# Shaping a minibinder for a bS18 acetyltransferase

The starting design was a 69-residue minibinder with three helices, set against strands and loops of the [ribosomal protein bS18]-alanine N-acetyltransferase from Endozoicomonadaceae. All structures and effects described here came from computation, with no experimental measurement.

Target sequence, possibly a single domain: MLSFRDMTEQDLPCVTQLETEASEHPWKARHFEDSLGKSGYICCIASLNEQHVGHGVLMTVADEAHLLIITISKSCQGKGYGKQLLQHLVMQARQNADTLFLEVRESNVSAFNLYLNEGLGEIGRRKNYYPANEHHASEDAIVMALDLSV

Starting binder: MNEFEELLRLLKEVQEKVGVELAREFIKKFRAPISGPDGELDFSKISNEEWFQVIEKTKAELREVLAAQ

In silico complex, binder last:
């Protein structure tokens, strides 16, 4: 259903606009630029009929993978595309890592449920992991992991 | 950017400039306080303050290694 390809610098305007529209805490263009082309980083674009549906950033170090970003455009949410993108990123992580980790905001119930349904387990919660700013109080993180060695 | 993302960035840089074995040693070290007998991870075994200190100490040590390169 979705197709996947490597993100390039040419994608950054679309990626940053989608981030701003779909994420309450968007990565900025600099964060994507710092990840592109570096060893162990996988930055991917998810498309449907050449339309940018979403994107993700995965980082591997030693035997660990870390899901840093998974974003689906607001108009495409609720259609199972987050699941397809996550499954793709897990498949990529499995090639080079034994465990996948991520952190998710306690308030992001839909993402937390997606991760549970796809086999990640909660391994803890960190109080005030996400710092406060002038508009939002600090927020707890749920730390989740998936054993990729099975 | 949070403090754990900075830790990951430093670990990656050590892996690239020094080697994967040193990165593994650092990972084993900072995960030890939350590791169970079977290798399972459990954050309930450490307070937020203790975990923050583990992360900050690990970042400092990684920076020292990188400065020596």
């Amino acid at each position: 259903m979705l197709s996947f390809r490597d993100m390039t610098e040419q994608d950054l305007p679309c990626v940053t606009q989608l981030e701003t529209e779909a994420s309450e805490h968007p990565w900025k263009a600099r964060h994507f630029e710092d990840s592109l082309g570096k060893s162990g980083y996988i930055c991917c674009i998810a498309s449907l009929n050449e339309q940018h549906v979403g994107h993700g950033v995965l980082m591997t170090v030693a035997d660990e993978a870390h899901l840093l970003i998974i974003t689906i455009s607001k108009s495409c949410q609720g259609k199972g595309y987050g699941k397809q993108l996550l499954q793709h990123l897990v498949m990529q992580a499995r090639q080079n890592a034994d465990t996948l980790f991520l952190e998710v905001r306690e308030s992001n119930v839909s993402a937390f449920n997606l991760y549970l349904n796809e086999g990640l387990g909660e391994i803890g919660r960190r109080k005030n992991y996400y710092p406060a700013n002038e508009h939002h109080a600090s927020e707890d993180a749920i730390v989740m992991a998936l054993d990729l060695s099975v | 950017m949070n403090e754990f993302e900075e830790l990951l960035r430093l670990l990656k840089e050590v892996q690239e400039k020094v080697g994967v074995e040193l990165a593994r040693e650092f990972i084993k070290k900072f995960r030890a306080p939350i590791s169970g007998p079977d290798g399972e991870l459990d954050f309930s075994k450490i307070s937020n303050e203790e975990w923050f200190q583990v992360i900050e100490k690990t970042k400092a040590e990684l920076r020292e290694v990188l400065a020596a390169q």

On the binder's first helix, L8 rested against target M59 and H66, while K12 hydrogen-bonded to the backbone of target S39 and T60. The second helix formed salt bridges from R24 and R31 to target D63 and E64, respectively. In the following loop, L41 and F43 covered target strand residues including F101, I123 and V143.

## The helices against the target's strands

The first step, L to I at position 8, left the ranking essentially unchanged. Isoleucine, equally large and nonpolar, met target M59 and H66 as leucine had. The starting design remained the current lead.

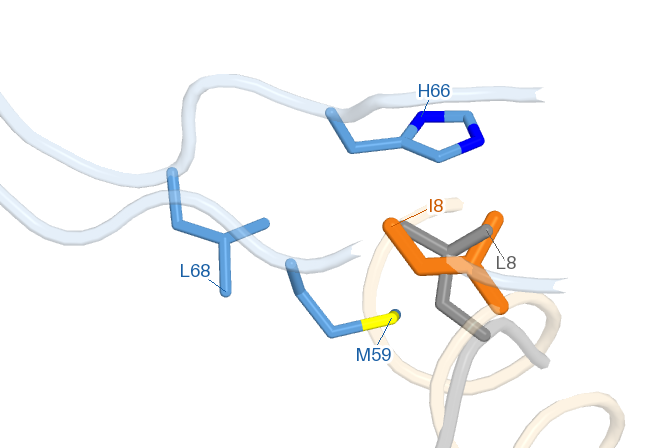
L to I at binder position 8, with the old side chain gray, the new one orange, and target M59, H66 and L68 blue. The close-ups each come from a single predicted structure, whose polar contacts are dashed; a bond that most other predictions lack is treated as absent in the text.

With L to H at position 8, the design ranked far lower. It could not be placed reliably on the target, so the reason is an inference: a polar ring may be a poor replacement for leucine beside target M59.

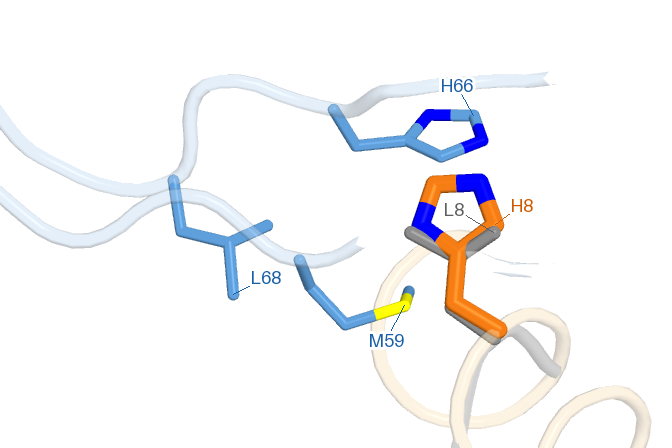
L to H at binder position 8, beside target M59, H66 and L68.

Combining E to R at position 16, R to M at position 31 and S to N at position 47 had a strongly negative predicted effect. No dependable binding geometry emerged. Methionine could not keep binder R31's salt bridge to target E64, and the charge facing target S39 was reversed, but no single substitution could be blamed.

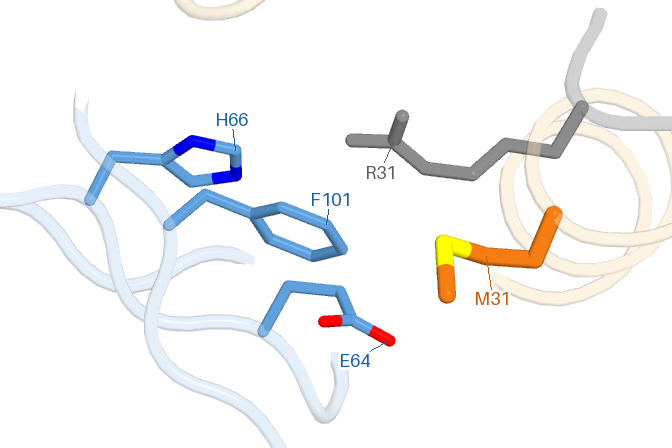
R to M at binder position 31, near target E64, H66 and F101.

Next came L to D at position 8, F to Y at position 43 and N to S at position 48, and predicted affinity fell sharply. The binder's placement was again uncertain. Burying a charge against target M59 was one plausible cost, although the other substitutions both altered residues that had touched target R126.

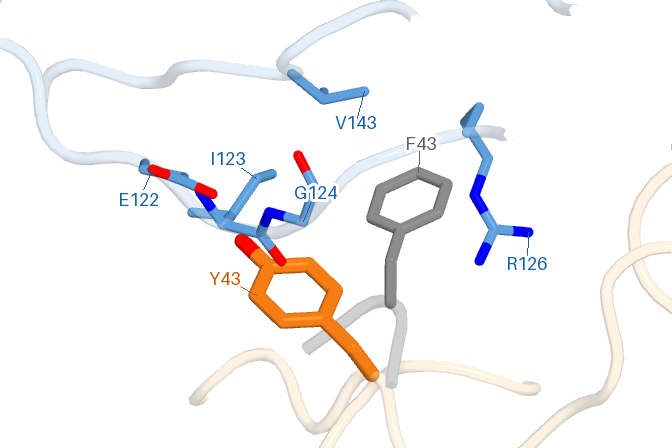
F to Y at binder position 43, overlaid on the earlier pose, with target E122, I123, G124, R126 and V143.

## Along the first helix

R to F at position 9 was predicted to stabilize the complex. The arginine had no consistent partner, whereas phenylalanine lay against target W27 and Y41, probably benefiting from their aromatic surfaces. Binder M1 and L11 also gained contacts with target H31 and V61, respectively. This became the current lead.

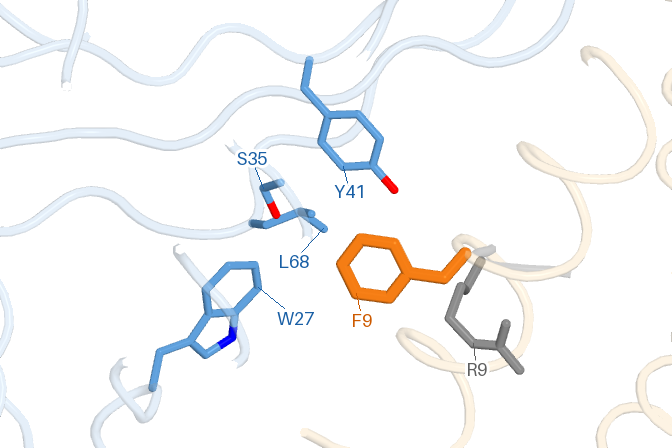
R to F at binder position 9, among target W27, S35, Y41 and L68.

A step joining E to V at position 5, L to K at position 8 and F to V at position 9 ranked much lower. Binder V5 reached target L68, and K8 formed a salt bridge with target E103. However, position 8 lost its packing against target M59, and V9 only grazed target Y41. The new contacts apparently could not repay those losses.

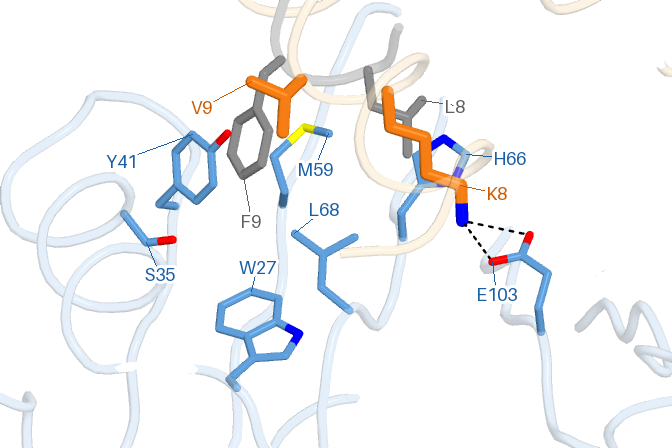
L to K at binder position 8 and F to V at position 9, with target residues including W27, Y41, M59 and E103.

Predicted affinity fell with E to H at position 16. In the current lead, the glutamate only brushed target S39, and histidine found no lasting partner. Binder L11 also lost touch with target V61, but these small shifts did not clearly explain the drop.

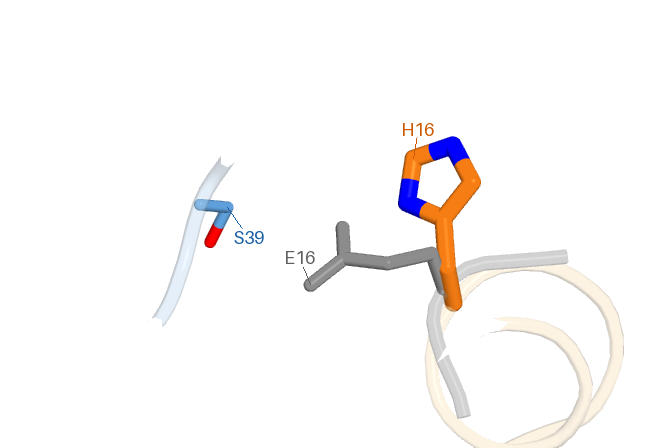
E to H at binder position 16, near target S39.

L to Y at position 11 was predicted to destabilize the complex substantially. Tyrosine still met target V61, but binder K12 lost its contact with target G40, and binder N48 its hydrogen bond to target R126. The bulkier ring may have shifted how the whole binder sat.

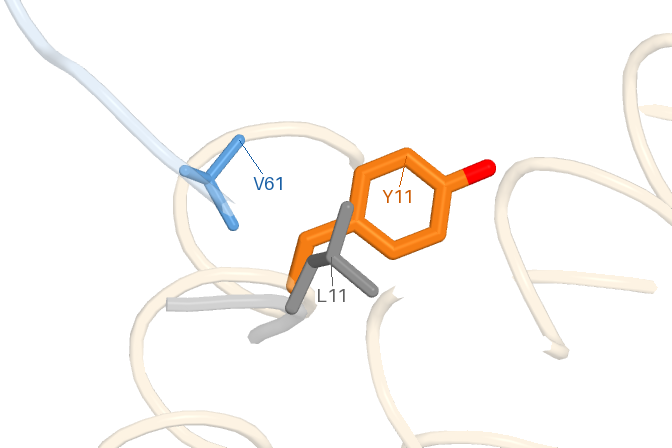
L to Y at binder position 11, beside target V61.

When E to Q at position 5, K to R at position 12 and E to D at position 16 were made together, predicted affinity rose. Binder E5 had scarcely reached target W27 and L68, whereas Q5 packed against both, hydrogen-bonding to W27 and the L68 backbone. Unlike a charged carboxylate, its amide can donate hydrogen bonds. Binder R12 kept lysine's bonds to the target backbone and added another to target S39, while binder D16 stayed peripheral. The credit could not be divided, and all three entered the current lead.

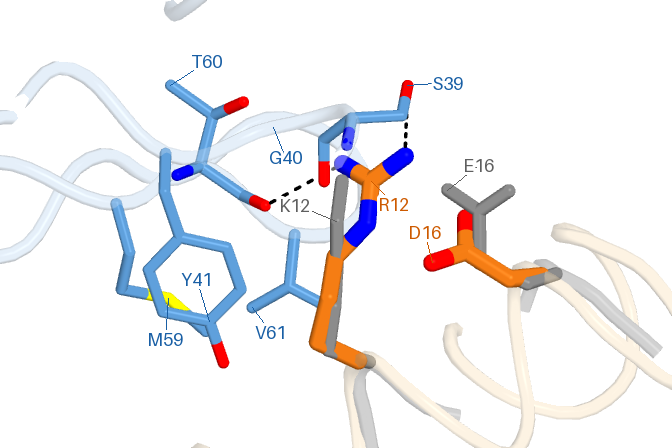
K to R at binder position 12 and E to D at position 16, with target S39, G40, Y41, M59, T60 and V61.

## The binder's loop

K to L at position 45 had a neutral predicted effect. Neither side chain engaged the target consistently, and the substitution was not kept.

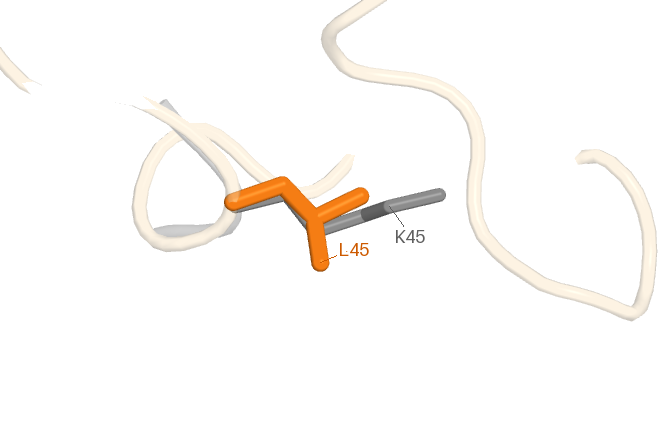
K to L at binder position 45, with no target residue near enough to draw.

For F to P at position 43, the predicted effect was positive. Proline retained the contacts with target G124, R126 and V143, adding packing against I123 and a backbone hydrogen bond to R126. Its constrained ring may have held the loop in a suitable shape. Binder N48 gained a hydrogen bond to the target N128 backbone, and binder F52 replaced N2 against target Y129. The current lead now carried P43.

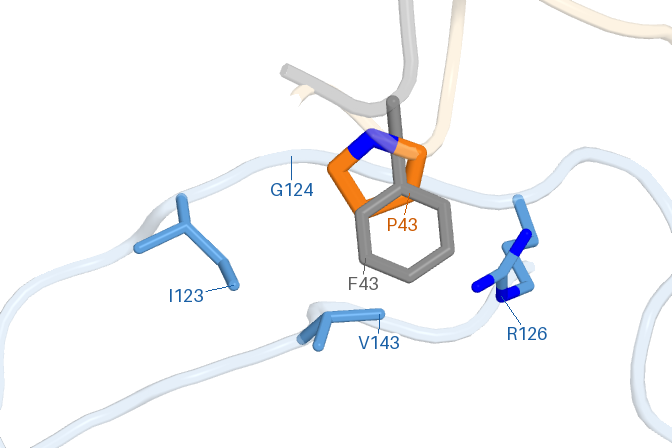
F to P at binder position 43, against target I123, G124, R126 and V143.

The combination of Q to E at position 5, L to V at position 41 and P to M at position 43 ranked lower. Each site gave up something on the target: E5 lost L68, the shorter V41 lost F101, and M43 lost V143. Any of these could have contributed.

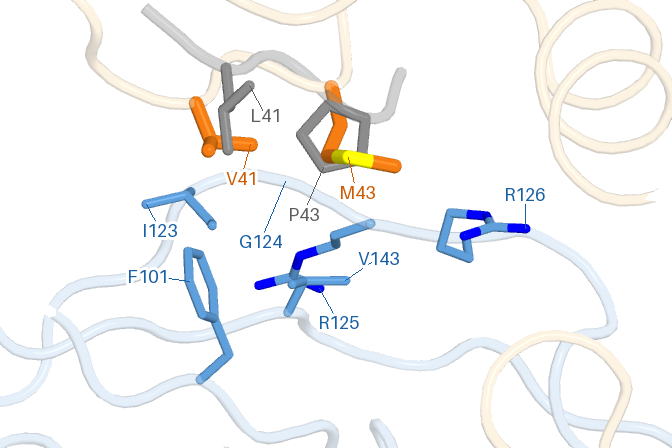
P to M at binder position 43 and L to V at position 41, with target residues including F101, I123, R126 and V143.

## The second helix and the target's aromatic patch

After V to I at position 20, the design ranked about the same. Both residues leaned on target A62, and the extra carbon found no new partner, so valine stayed.

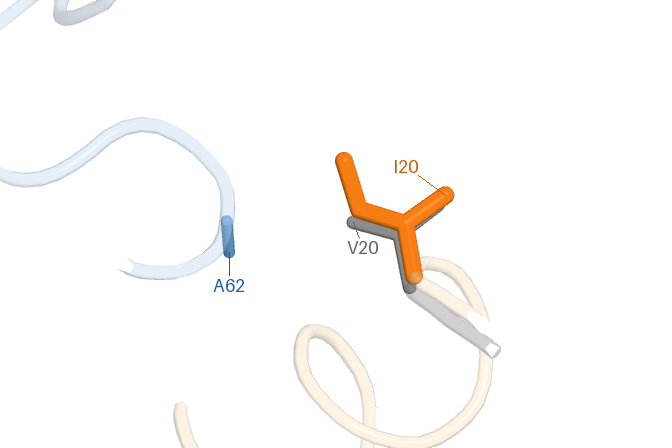
V to I at binder position 20, beside target A62.

F to Y at position 9 left predicted affinity roughly level. Tyrosine kept the contacts with target D34, Y41 and L68 and hydrogen-bonded to target S35, but both it and binder Q5 lost target W27. The gain and losses may have cancelled, and F9 was retained.

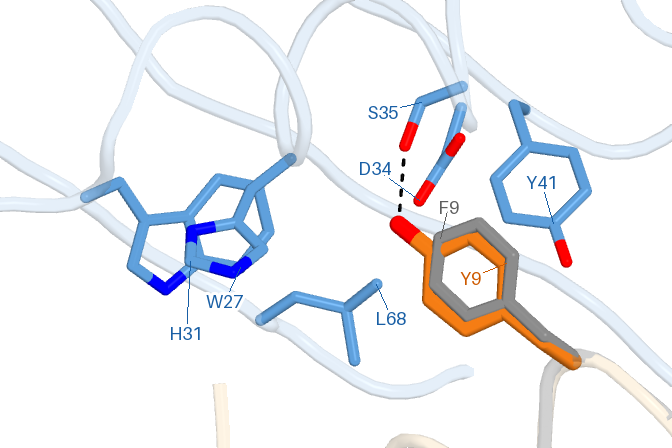
F to Y at binder position 9, among target W27, H31, D34, S35, Y41 and L68.

Together, F to L at position 9, R to T at position 24 and I to S at position 34 were predicted to destabilize the complex. Leucine held only Y41 among phenylalanine's target partners, and threonine lost the salt bridge to target D63. Either loss could have mattered, while binder position 34 only skimmed target R126 before and after.

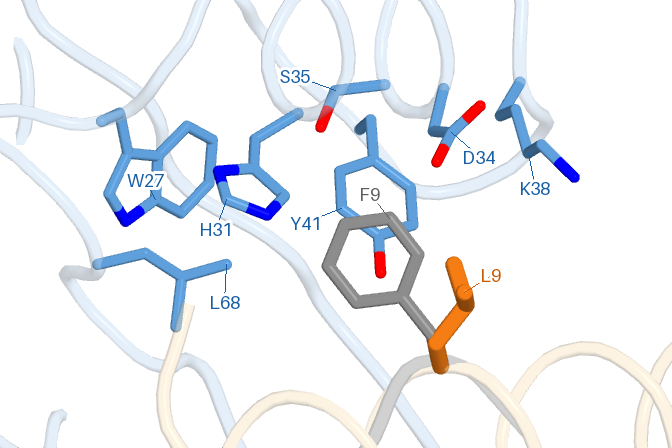
F to L at binder position 9, with target residues including W27, D34, Y41 and L68.

M to Q at position 1, F to I at position 9 and P to N at position 43 jointly had a negative predicted effect. Binder positions 1, 5 and 9 all lost target W27. Binder N43 made a backbone hydrogen bond with target I123 but packed only against G124. Thinner packing at both ends of the interface was a likely cause.

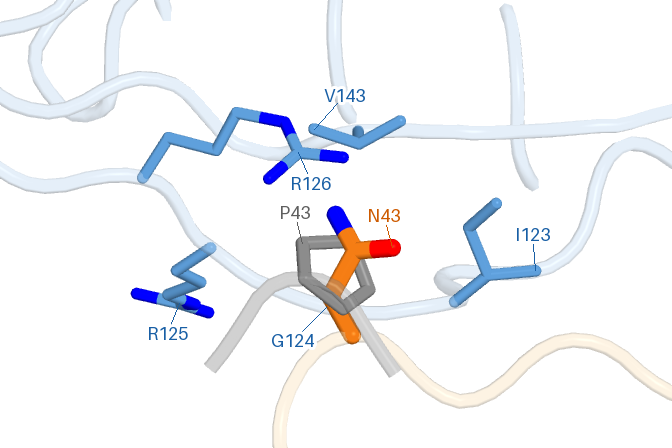
P to N at binder position 43, near target I123, G124, R125, R126 and V143.

## The whole interface

The best design ranked far higher than the start, carrying Q5, F9, R12, D16 and P43.

Final binder: MNEFQELLFLLREVQDKVGVELAREFIKKFRAPISGPDGELDPSKISNEEWFQVIEKTKAELREVLAAQ

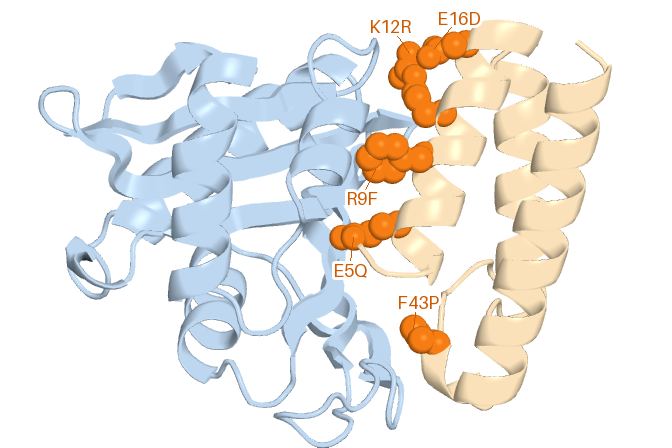
The final complex, with the target pale blue, the binder pale orange and the substituted side chains as orange spheres.

On the binder's first helix, the predictions favored an aromatic ring at position 9 beside target Y41, and leucine or isoleucine at position 8 against target M59 and H66. Hydrogen-bond donors, glutamine at 5 and arginine at 12, were favored as a set with D16. In the loop, proline at 43 suited the surface around target I123 and V143. The best design also kept L41 and the salt bridges from R24 and R31, though none was tested alone.

The predictions disfavored histidine at binder position 8 or 16 and tyrosine at 11. Less certainly, since these appeared only in combinations, they also argued against a charge at position 8 and a smaller aliphatic side chain at position 9.